# Changing a minibinder against an integron-associated effector binding protein

The target is an integron-associated effector binding protein domain-containing protein from a marine sediment metagenome, possibly just one domain of it.

Target sequence: MDQIEHEIVNIDNKKMIVGVELANAEKMAGHILYMWVKLCPQLGKIKGAIDPSTLYGIWHQVDENGNHRKYLVGAEVNNIDSIPDGMQSVIISSGKYVKTTVIEHCGWIPKGWQSSGDWTKQNQMKSVLSKPFFEKYNTQQEVTEKYSVELYRPIE

Starting minibinder: NYTPWEVKYFLAFIFLVLYQRKADEEKVRRGAKSIFKVFGGFDSFREFLESLLEASKGNPRVSSAVRRVLEDPSVDTILDLLKALLQ

Here is the predicted structure of the unmutated complex.
């Protein structure tokens, strides 16, 4: 029955993510799908990748209206000493997050983000817009209409 | 009714799983059936495909496959699109 679940979690240590980035991503749904198409064949170029079955989609760089302007698709690495040409890095900060698990339909991720924001407000918490918001994908799941994806909203 | 963003997240997840698991043709076809079942009759699917067409214009294999879905949305044309994306 519960298809969207929320909990407060701590990320104890920052995460370093390397991947492909698009500016003004909030307006270009097809371009974002194509970022994954470009990233996946290049995953082998990312040195120090921790877990290739776990991939990240990261909204960051907030504008004056509170909107994230950039989206990065990538993998977690143990260092950013060397970044492939054409790729960028983003740091996922340590700290408190609202973790939202979307369990049913992957088209529901936008509803998951909205629910995350509503739940944060209902519980008297404040989002930290200056920190990245991110999606964590377990790619070992079966191809079905149902799956789980984790959404992370930074809070104070 | 779905938005182009909801279509994007669904297709992105299907692509990721198919790619990372090195899916055989049967699994790719299962993905195509799922996409068609959920989105095959919605304007947002066409809107998303038009955005994807623009994004893929430097890759004729992909852009041709997108055009074929736009002209005839079906399990078979979506299957061909997934195959193009996976290469």
């Amino acid at each position: 029955m519960d298809q969207i679940e929320h909990e407060i979690v701590n990320i104890d240590n920052k995460k370093m993510i390397v991947g492909v980035e698009l500016a003004n991503a909030e307006k270009m749904a097809g371009h974002i799908l194509y970022m994954w198409v470009k990233l996946c064949p290049q995953l082998g170029k990312i040195k120090g990748a921790i877990d290739p079955s776990t991939l990240y989609g990261i909204w960051h760089q907030v504008d004056e209206n509170g909107n994230h302007r950039k989206y990065l698709v990538g993998a977690e690495v143990n260092n950013i000493d060397s970044i492939p040409d054409g790729m960028q890095s983003v740091i996922i900060s340590s700290g408190k997050y609202v973790k939202t698990t979307v369990i049913e339909h992957c088209g529901w991720i936008p509803k998951g983000w909205q629910s995350s924001g509503d739940w944060t407000k209902q519980n008297q918490m404040k989002s930290v817009l200056s920190k990245p918001f991110f999606e964590k994908y377990n790619t070992q799941q079966e191809v079905t209409e149902k799956y789980s994806v984790e959404l992370y909203r930074p809070i104070e | 009714n779905y938005t182009p963003w909801e279509v994007k997240y669904f297709l992105a997840f299907i692509f990721l799983v198919l790619y990372q698991r090195k899916a055989d043709e049967e699994k790719v076809r299962r993905g195509a059936k799922s996409i068609f079942k959920v989105f095959g009759g919605f304007d947002s699917f066409r809107e998303f495909l038009e955005s994807l067409l623009e994004a893929s214009k430097g890759n004729p294999r992909v852009s041709s496959a997108v055009r074929r879905v736009l002209e005839d949305p079906s399990v078979d044309t979506i299957l061909d699109l997934l195959k193009a994306l996976l290469q």

All structures and binding effects described here come from computation, not from measurement.

## Step 1: Tyr2Phe + Tyr19Arg

The binder's Tyr2, in a loop, lay against target His105, while Tyr19, on helix 1, covered target Cys40 and Pro41. The variant was predicted to bind more weakly, so the starting design remained the running best. Phe2 kept its contact, but Arg19 lost Pro41. Aromatic rings stack well on proline, which makes the missing ring a plausible cause.

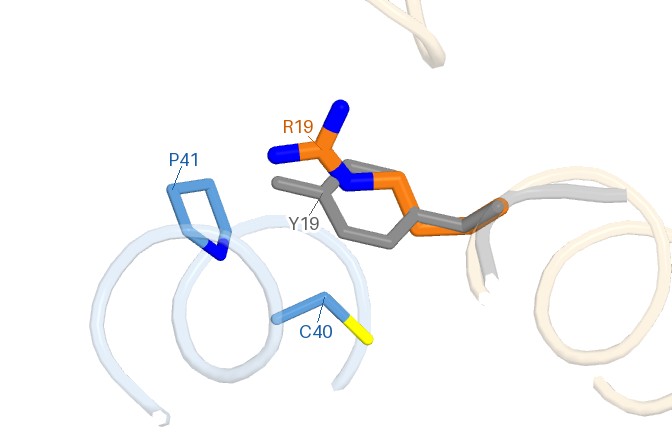
Tyr19Arg beside target Cys40 and Pro41, with the old side chain gray, the new one orange and target residues blue. These views use one predicted model apiece and draw its polar contacts as dashes; the discussion ignores those that don't recur across predictions.

## Step 2: Tyr19Leu + Gln20Glu

Next to Tyr19 and its Cys40–Pro41 patch, the binder's Gln20 hydrogen-bonded to target Thr139 and the backbone of Pro52. The modelled interaction got much weaker. Leu19 missed Pro41, and Glu20 had no lasting contact with the target. Glutamate lacks the amide group that can donate a hydrogen bond to a backbone carbonyl, which may explain part of the loss.

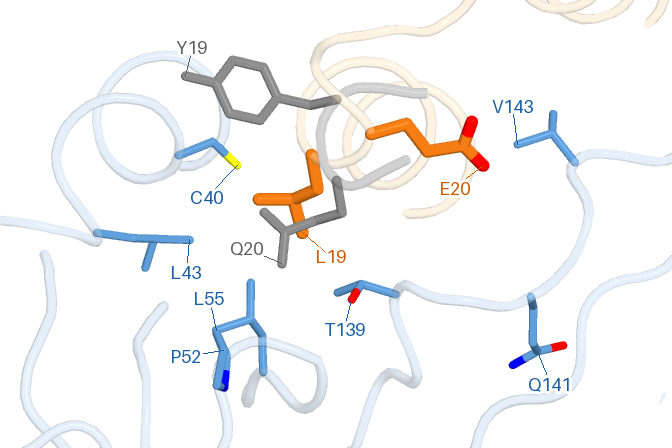
Tyr19Leu and Gln20Glu, with target residues including Cys40, Pro52 and Thr139.

## Step 3: Phe15Val + Arg21His

On binder helix 1, Phe15 rested on target Trp36, Val37 and Cys40. Arg21 formed a salt bridge with target Glu142 and a hydrogen bond to the Gln140 backbone. The predicted effect was strongly negative. Val15 only grazed Val37, and His21 made neither polar link. Both replacements were probably too short, and histidine is also mostly uncharged at neutral pH.

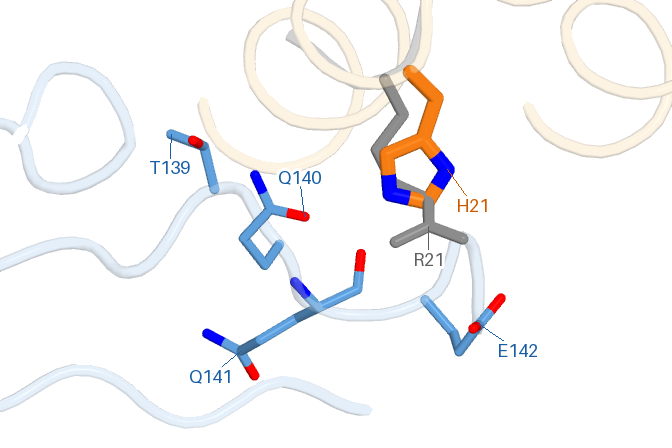
Arg21His beside target Thr139, Gln140, Gln141 and Glu142.

## Step 4: Glu6Arg + Asn59Gly

The binder's Glu6, on helix 1, touched target Gly107 and Pro110, and its loop residue Asn59 hydrogen-bonded to target Tyr34. The pair ranked far lower. Arg6 found the target's Gly107 backbone and Trp108, but Gly59 made no stable contact, and binder Leu52 also left Tyr34. Either the loosened hold on Tyr34 or the charge reversal could have been responsible.

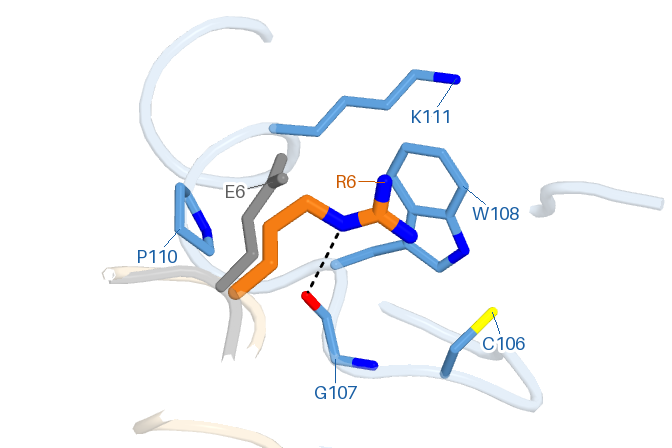
Glu6Arg near target Gly107, Trp108 and Pro110.

## Step 5: Phe10Tyr + Phe48Lys

Phe10, on binder helix 1, touched target His105, while Phe48, on helix 3, covered target Ala29, Gly30 and Leu33. This design was predicted to bind far more weakly. Tyr10 shifted to target Cys106, and Lys48 did not settle on the target. A charged side chain is a poor substitute for a ring on a nonpolar patch, making Lys48 the likelier culprit.

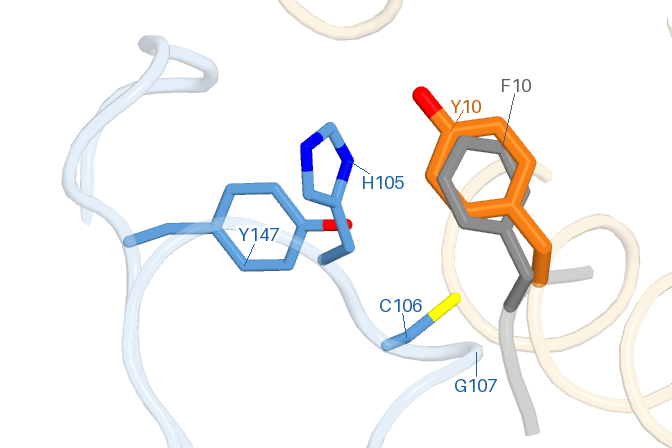
Phe10Tyr near target His105, Cys106 and Gly107.

## Step 6: Glu6Leu + Phe10Ile

Aliphatic residues replaced binder Glu6, which met target Gly107 and Pro110, and Phe10, which met His105. The changes were expected to hurt. Leu6 kept only Gly107, and Ile10 traded His105 for Cys106. Binder Leu11 also lost target Leu33. Losing the ring beside His105 may have mattered, as may losing the negative charge.

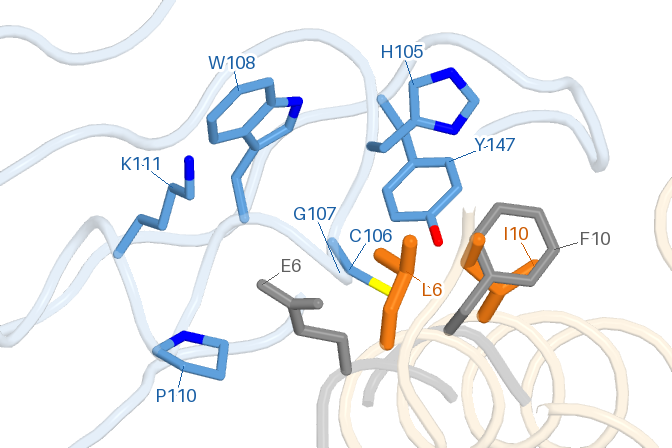
Glu6Leu and Phe10Ile, with target residues including His105, Cys106, Gly107 and Pro110.

## Step 7: Leu11Ile + Leu52Lys

The binder's Leu11, on helix 1, and Leu52, on helix 3, both touched target Leu33, with Leu52 also reaching Gly30 and Tyr34. The variant ranked much lower and could not be placed reliably on the target, so its contacts offer no explanation. A charge in this hydrophobic cluster could be costly, although isoleucine's different branching might also have disturbed it.

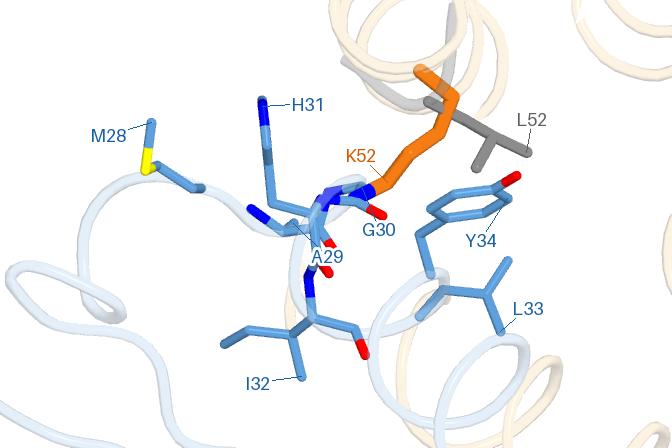
Leu52Lys, with the variant overlaid on the earlier design's pose, near target Gly30, Leu33 and Tyr34.

## Step 8: Leu11Lys + Gln20Asn

Lysine replaced binder Leu11 beside target Leu33, and asparagine shortened Gln20, the link to target Pro52 and Thr139. Predicted binding was far weaker, again with no trustworthy binding arrangement. A buried charge and an amide with too little reach are both possible causes, but there were no reliable contacts to tell them apart.

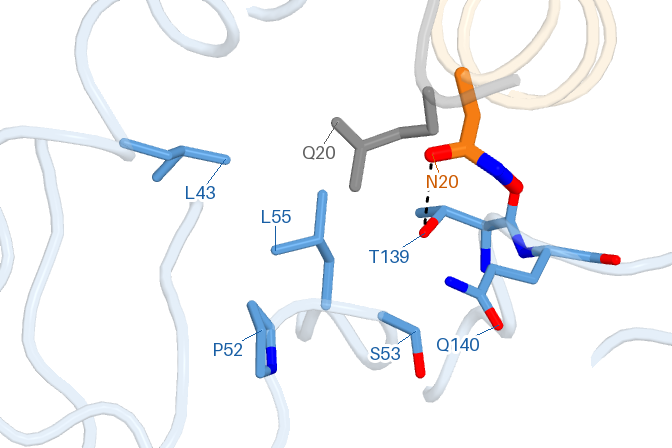
Gln20Asn near target Pro52, Ser53 and Thr139.

## Step 9: Tyr9Trp + Tyr19Lys

Tyr9, on binder helix 1, hydrogen-bonded to target Trp59 and Glu135 and lay against Ile109 and Pro110. Tyr19 covered target Cys40 and Pro41. The modelled interaction weakened sharply. Trp9 additionally reached target Tyr71 and Tyr137 but lost both hydrogen bonds, while Lys19 gave up Pro41. Extra bulk apparently could not make up for these losses.

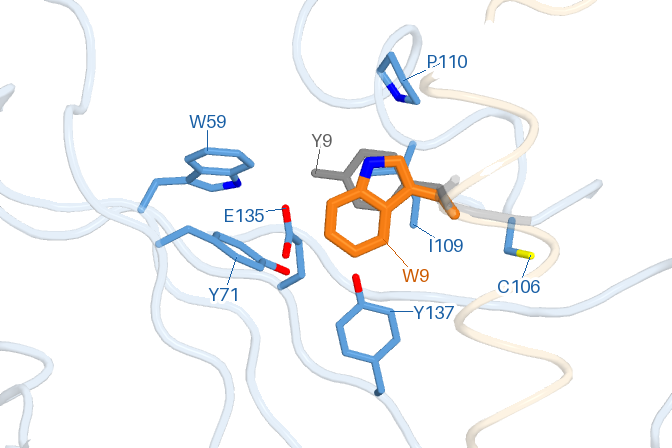
Tyr9Trp among target residues including Trp59, Tyr71, Glu135 and Tyr137.

## Step 10: Trp5Phe + Arg30Leu

Trp5, on binder helix 1, spread over target Ala25, Glu26, Lys27, Ala29, Ile32 and Trp59, with a hydrogen bond to the Glu26 backbone. Arg30, on helix 2, merely brushed target Val143. The predicted effect was about neutral, and the running best was kept. Phe5 lost Ala25, Lys27 and the hydrogen bond, while Leu30 settled against Val143. The smaller ring may have been sufficient, or a gain may have offset a loss.

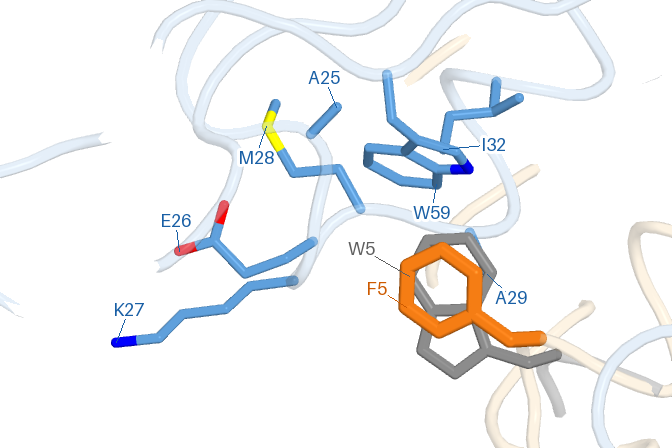
Trp5Phe with target residues including Glu26, Ala29, Ile32 and Trp59.

## Step 11: Glu6Leu + Gln20Leu

Leucine replaced both binder Glu6, beside target Gly107 and Pro110, and Gln20, bonded to target Pro52 and Thr139. The combination was expected to hurt badly. Leu6 touched only Gly107, and Leu20 still met Thr139 but made no hydrogen bonds. Binder Trp5 also lost several partners. Together with steps 2 and 8, this suggested that position 20 needs both glutamine's length and its amide.

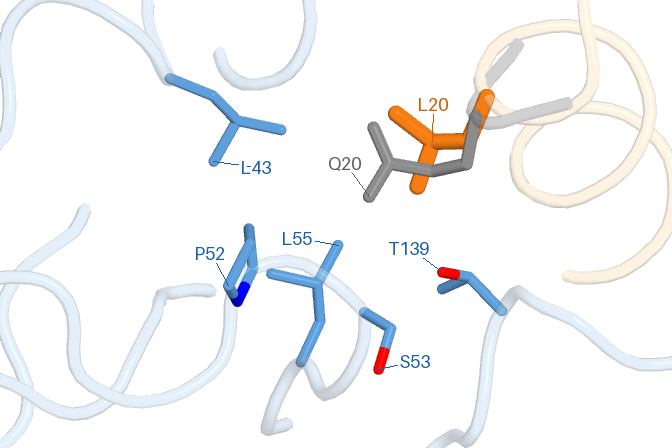
Gln20Leu near target Pro52, Leu55 and Thr139.

## Step 12: Lys8Phe + Tyr9Val

Lys8, on binder helix 1, lay along target Ala29, Ile32 and Leu33, and Tyr9 held its hydrogen bonds to target Trp59 and Glu135. The design ranked far lower. Phe8 added target Trp36, but binder Phe15 lost that same partner, and Val9 retained only Ile109. As in step 9, the missing tyrosine hydroxyl probably contributed.

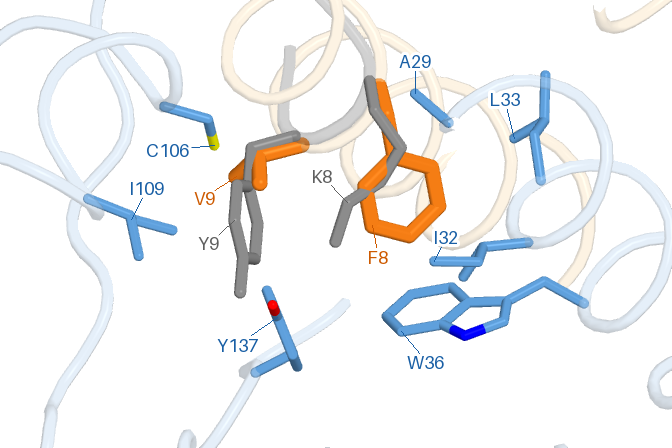
Lys8Phe and Tyr9Val, with target residues including Ile32, Leu33, Trp36 and Ile109.

## Step 13: Phe13Ile + Phe15Val

Phe13, on binder helix 1, nestled among target Cys106, Tyr137, Gln141, Tyr147 and Val149, while Phe15 rested on target Trp36, Val37 and Cys40. The variant was predicted to bind much more weakly. Ile13 lost Gln141 and Val149, and Val15 only skimmed Leu33. These smaller, branched side chains probably left gaps where the rings had been.

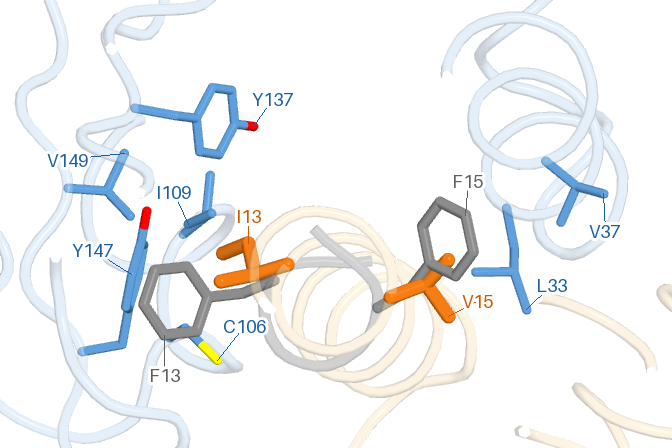
Phe13Ile and Phe15Val, with target residues including Val37, Tyr137, Tyr147 and Val149.

## Step 14: Glu6Asp + Phe10Tyr

Binder Glu6, against target Gly107 and Pro110, was shortened, and Phe10, against target His105, gained a hydroxyl. The modelled interaction got stronger, and this design became the running best. Asp6 now hardly touched its partners, while Tyr10 spanned His105, Cys106 and Gly107. The shorter acid may have left room for the tyrosine to lie along this target loop. Tyr10 had also appeared in step 5, so its effect there was either masked by Lys48 or dependent on position 6.

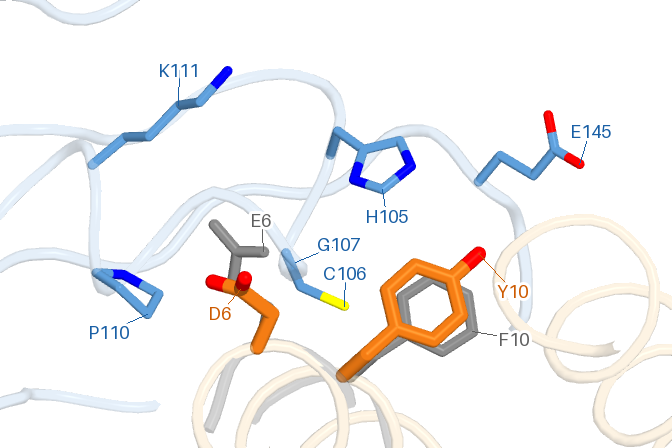
Glu6Asp and Phe10Tyr, with target residues including His105, Cys106, Gly107 and Pro110.

## Step 15: Lys8Asn + Ala12Thr

In the new running best, binder Lys8 lay along target Ala29, Ile32 and Leu33, and Ala12, one helical turn away, only brushed Leu33 and Trp36. The variant was predicted to bind more tightly, and both changes were kept. Asn8 stayed on Ala29 and Ile32 and added a hydrogen bond to the Leu33 backbone, while Thr12 made firmer contact with Trp36. Removing a charge from a nonpolar surface and filling a small gap could each have helped.

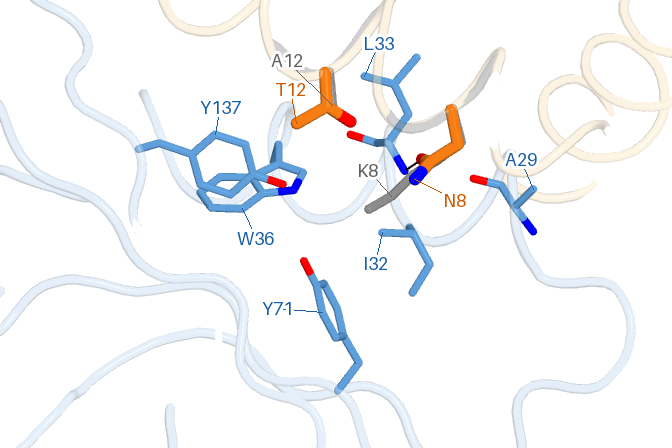
Lys8Asn and Ala12Thr, with target residues including Ala29, Ile32, Leu33 and Trp36.

## The resulting design

The best design overall carried Glu6Asp + Lys8Asn + Phe10Tyr + Ala12Thr, all on helix 1. It ranked far higher than the start in predicted binding, and its interface was modelled with confidence.

Final minibinder: NYTPWDVNYYLTFIFLVLYQRKADEEKVRRGAKSIFKVFGGFDSFREFLESLLEASKGNPRVSSAVRRVLEDPSVDTILDLLKALLQ

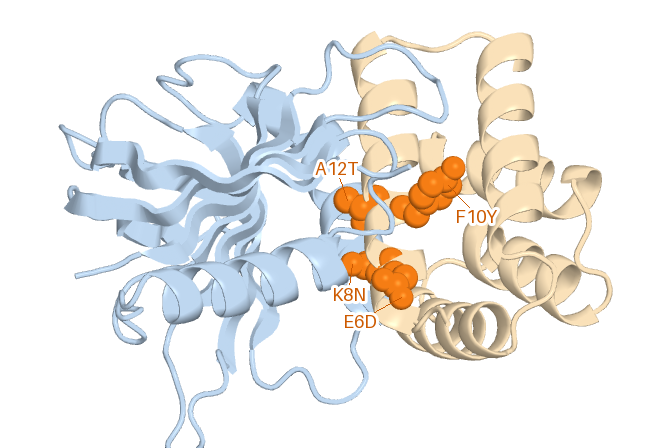
The whole final complex, with the target pale blue, the binder pale orange and the side chains that differ from the start as orange spheres.

## What this target wants from a binder

Because changes came in pairs, preferences at single positions are inferences. The predictions favored letting binder helix 1 carry most of the interface, with aromatic rings at Phe13 in the pocket around target Tyr137 and Tyr147, Phe15 on target Trp36 and Val37, and Tyr19 on target Pro41. Position 5 appeared to accept either tryptophan or phenylalanine.

They also favored precise polar partners: binder Tyr9 for target Trp59 and Glu135, Gln20 for target Pro52 and Thr139, and Arg21 for target Glu142. On the target helix bearing Leu33 and Tyr34, they favored hydrophobic binder residues at Leu11, Phe48 and Leu52, with a hydrogen bond from Asn59.

The predicted gains came from modest adjustments: binder Asp6 with Tyr10 beside the target's His105 loop, and Asn8 with Thr12 beside target Leu33 and Trp36. The predictions argued against putting lysine on the hydrophobic patches, shrinking the central rings, or trading well-placed hydrogen bonds for nonpolar bulk.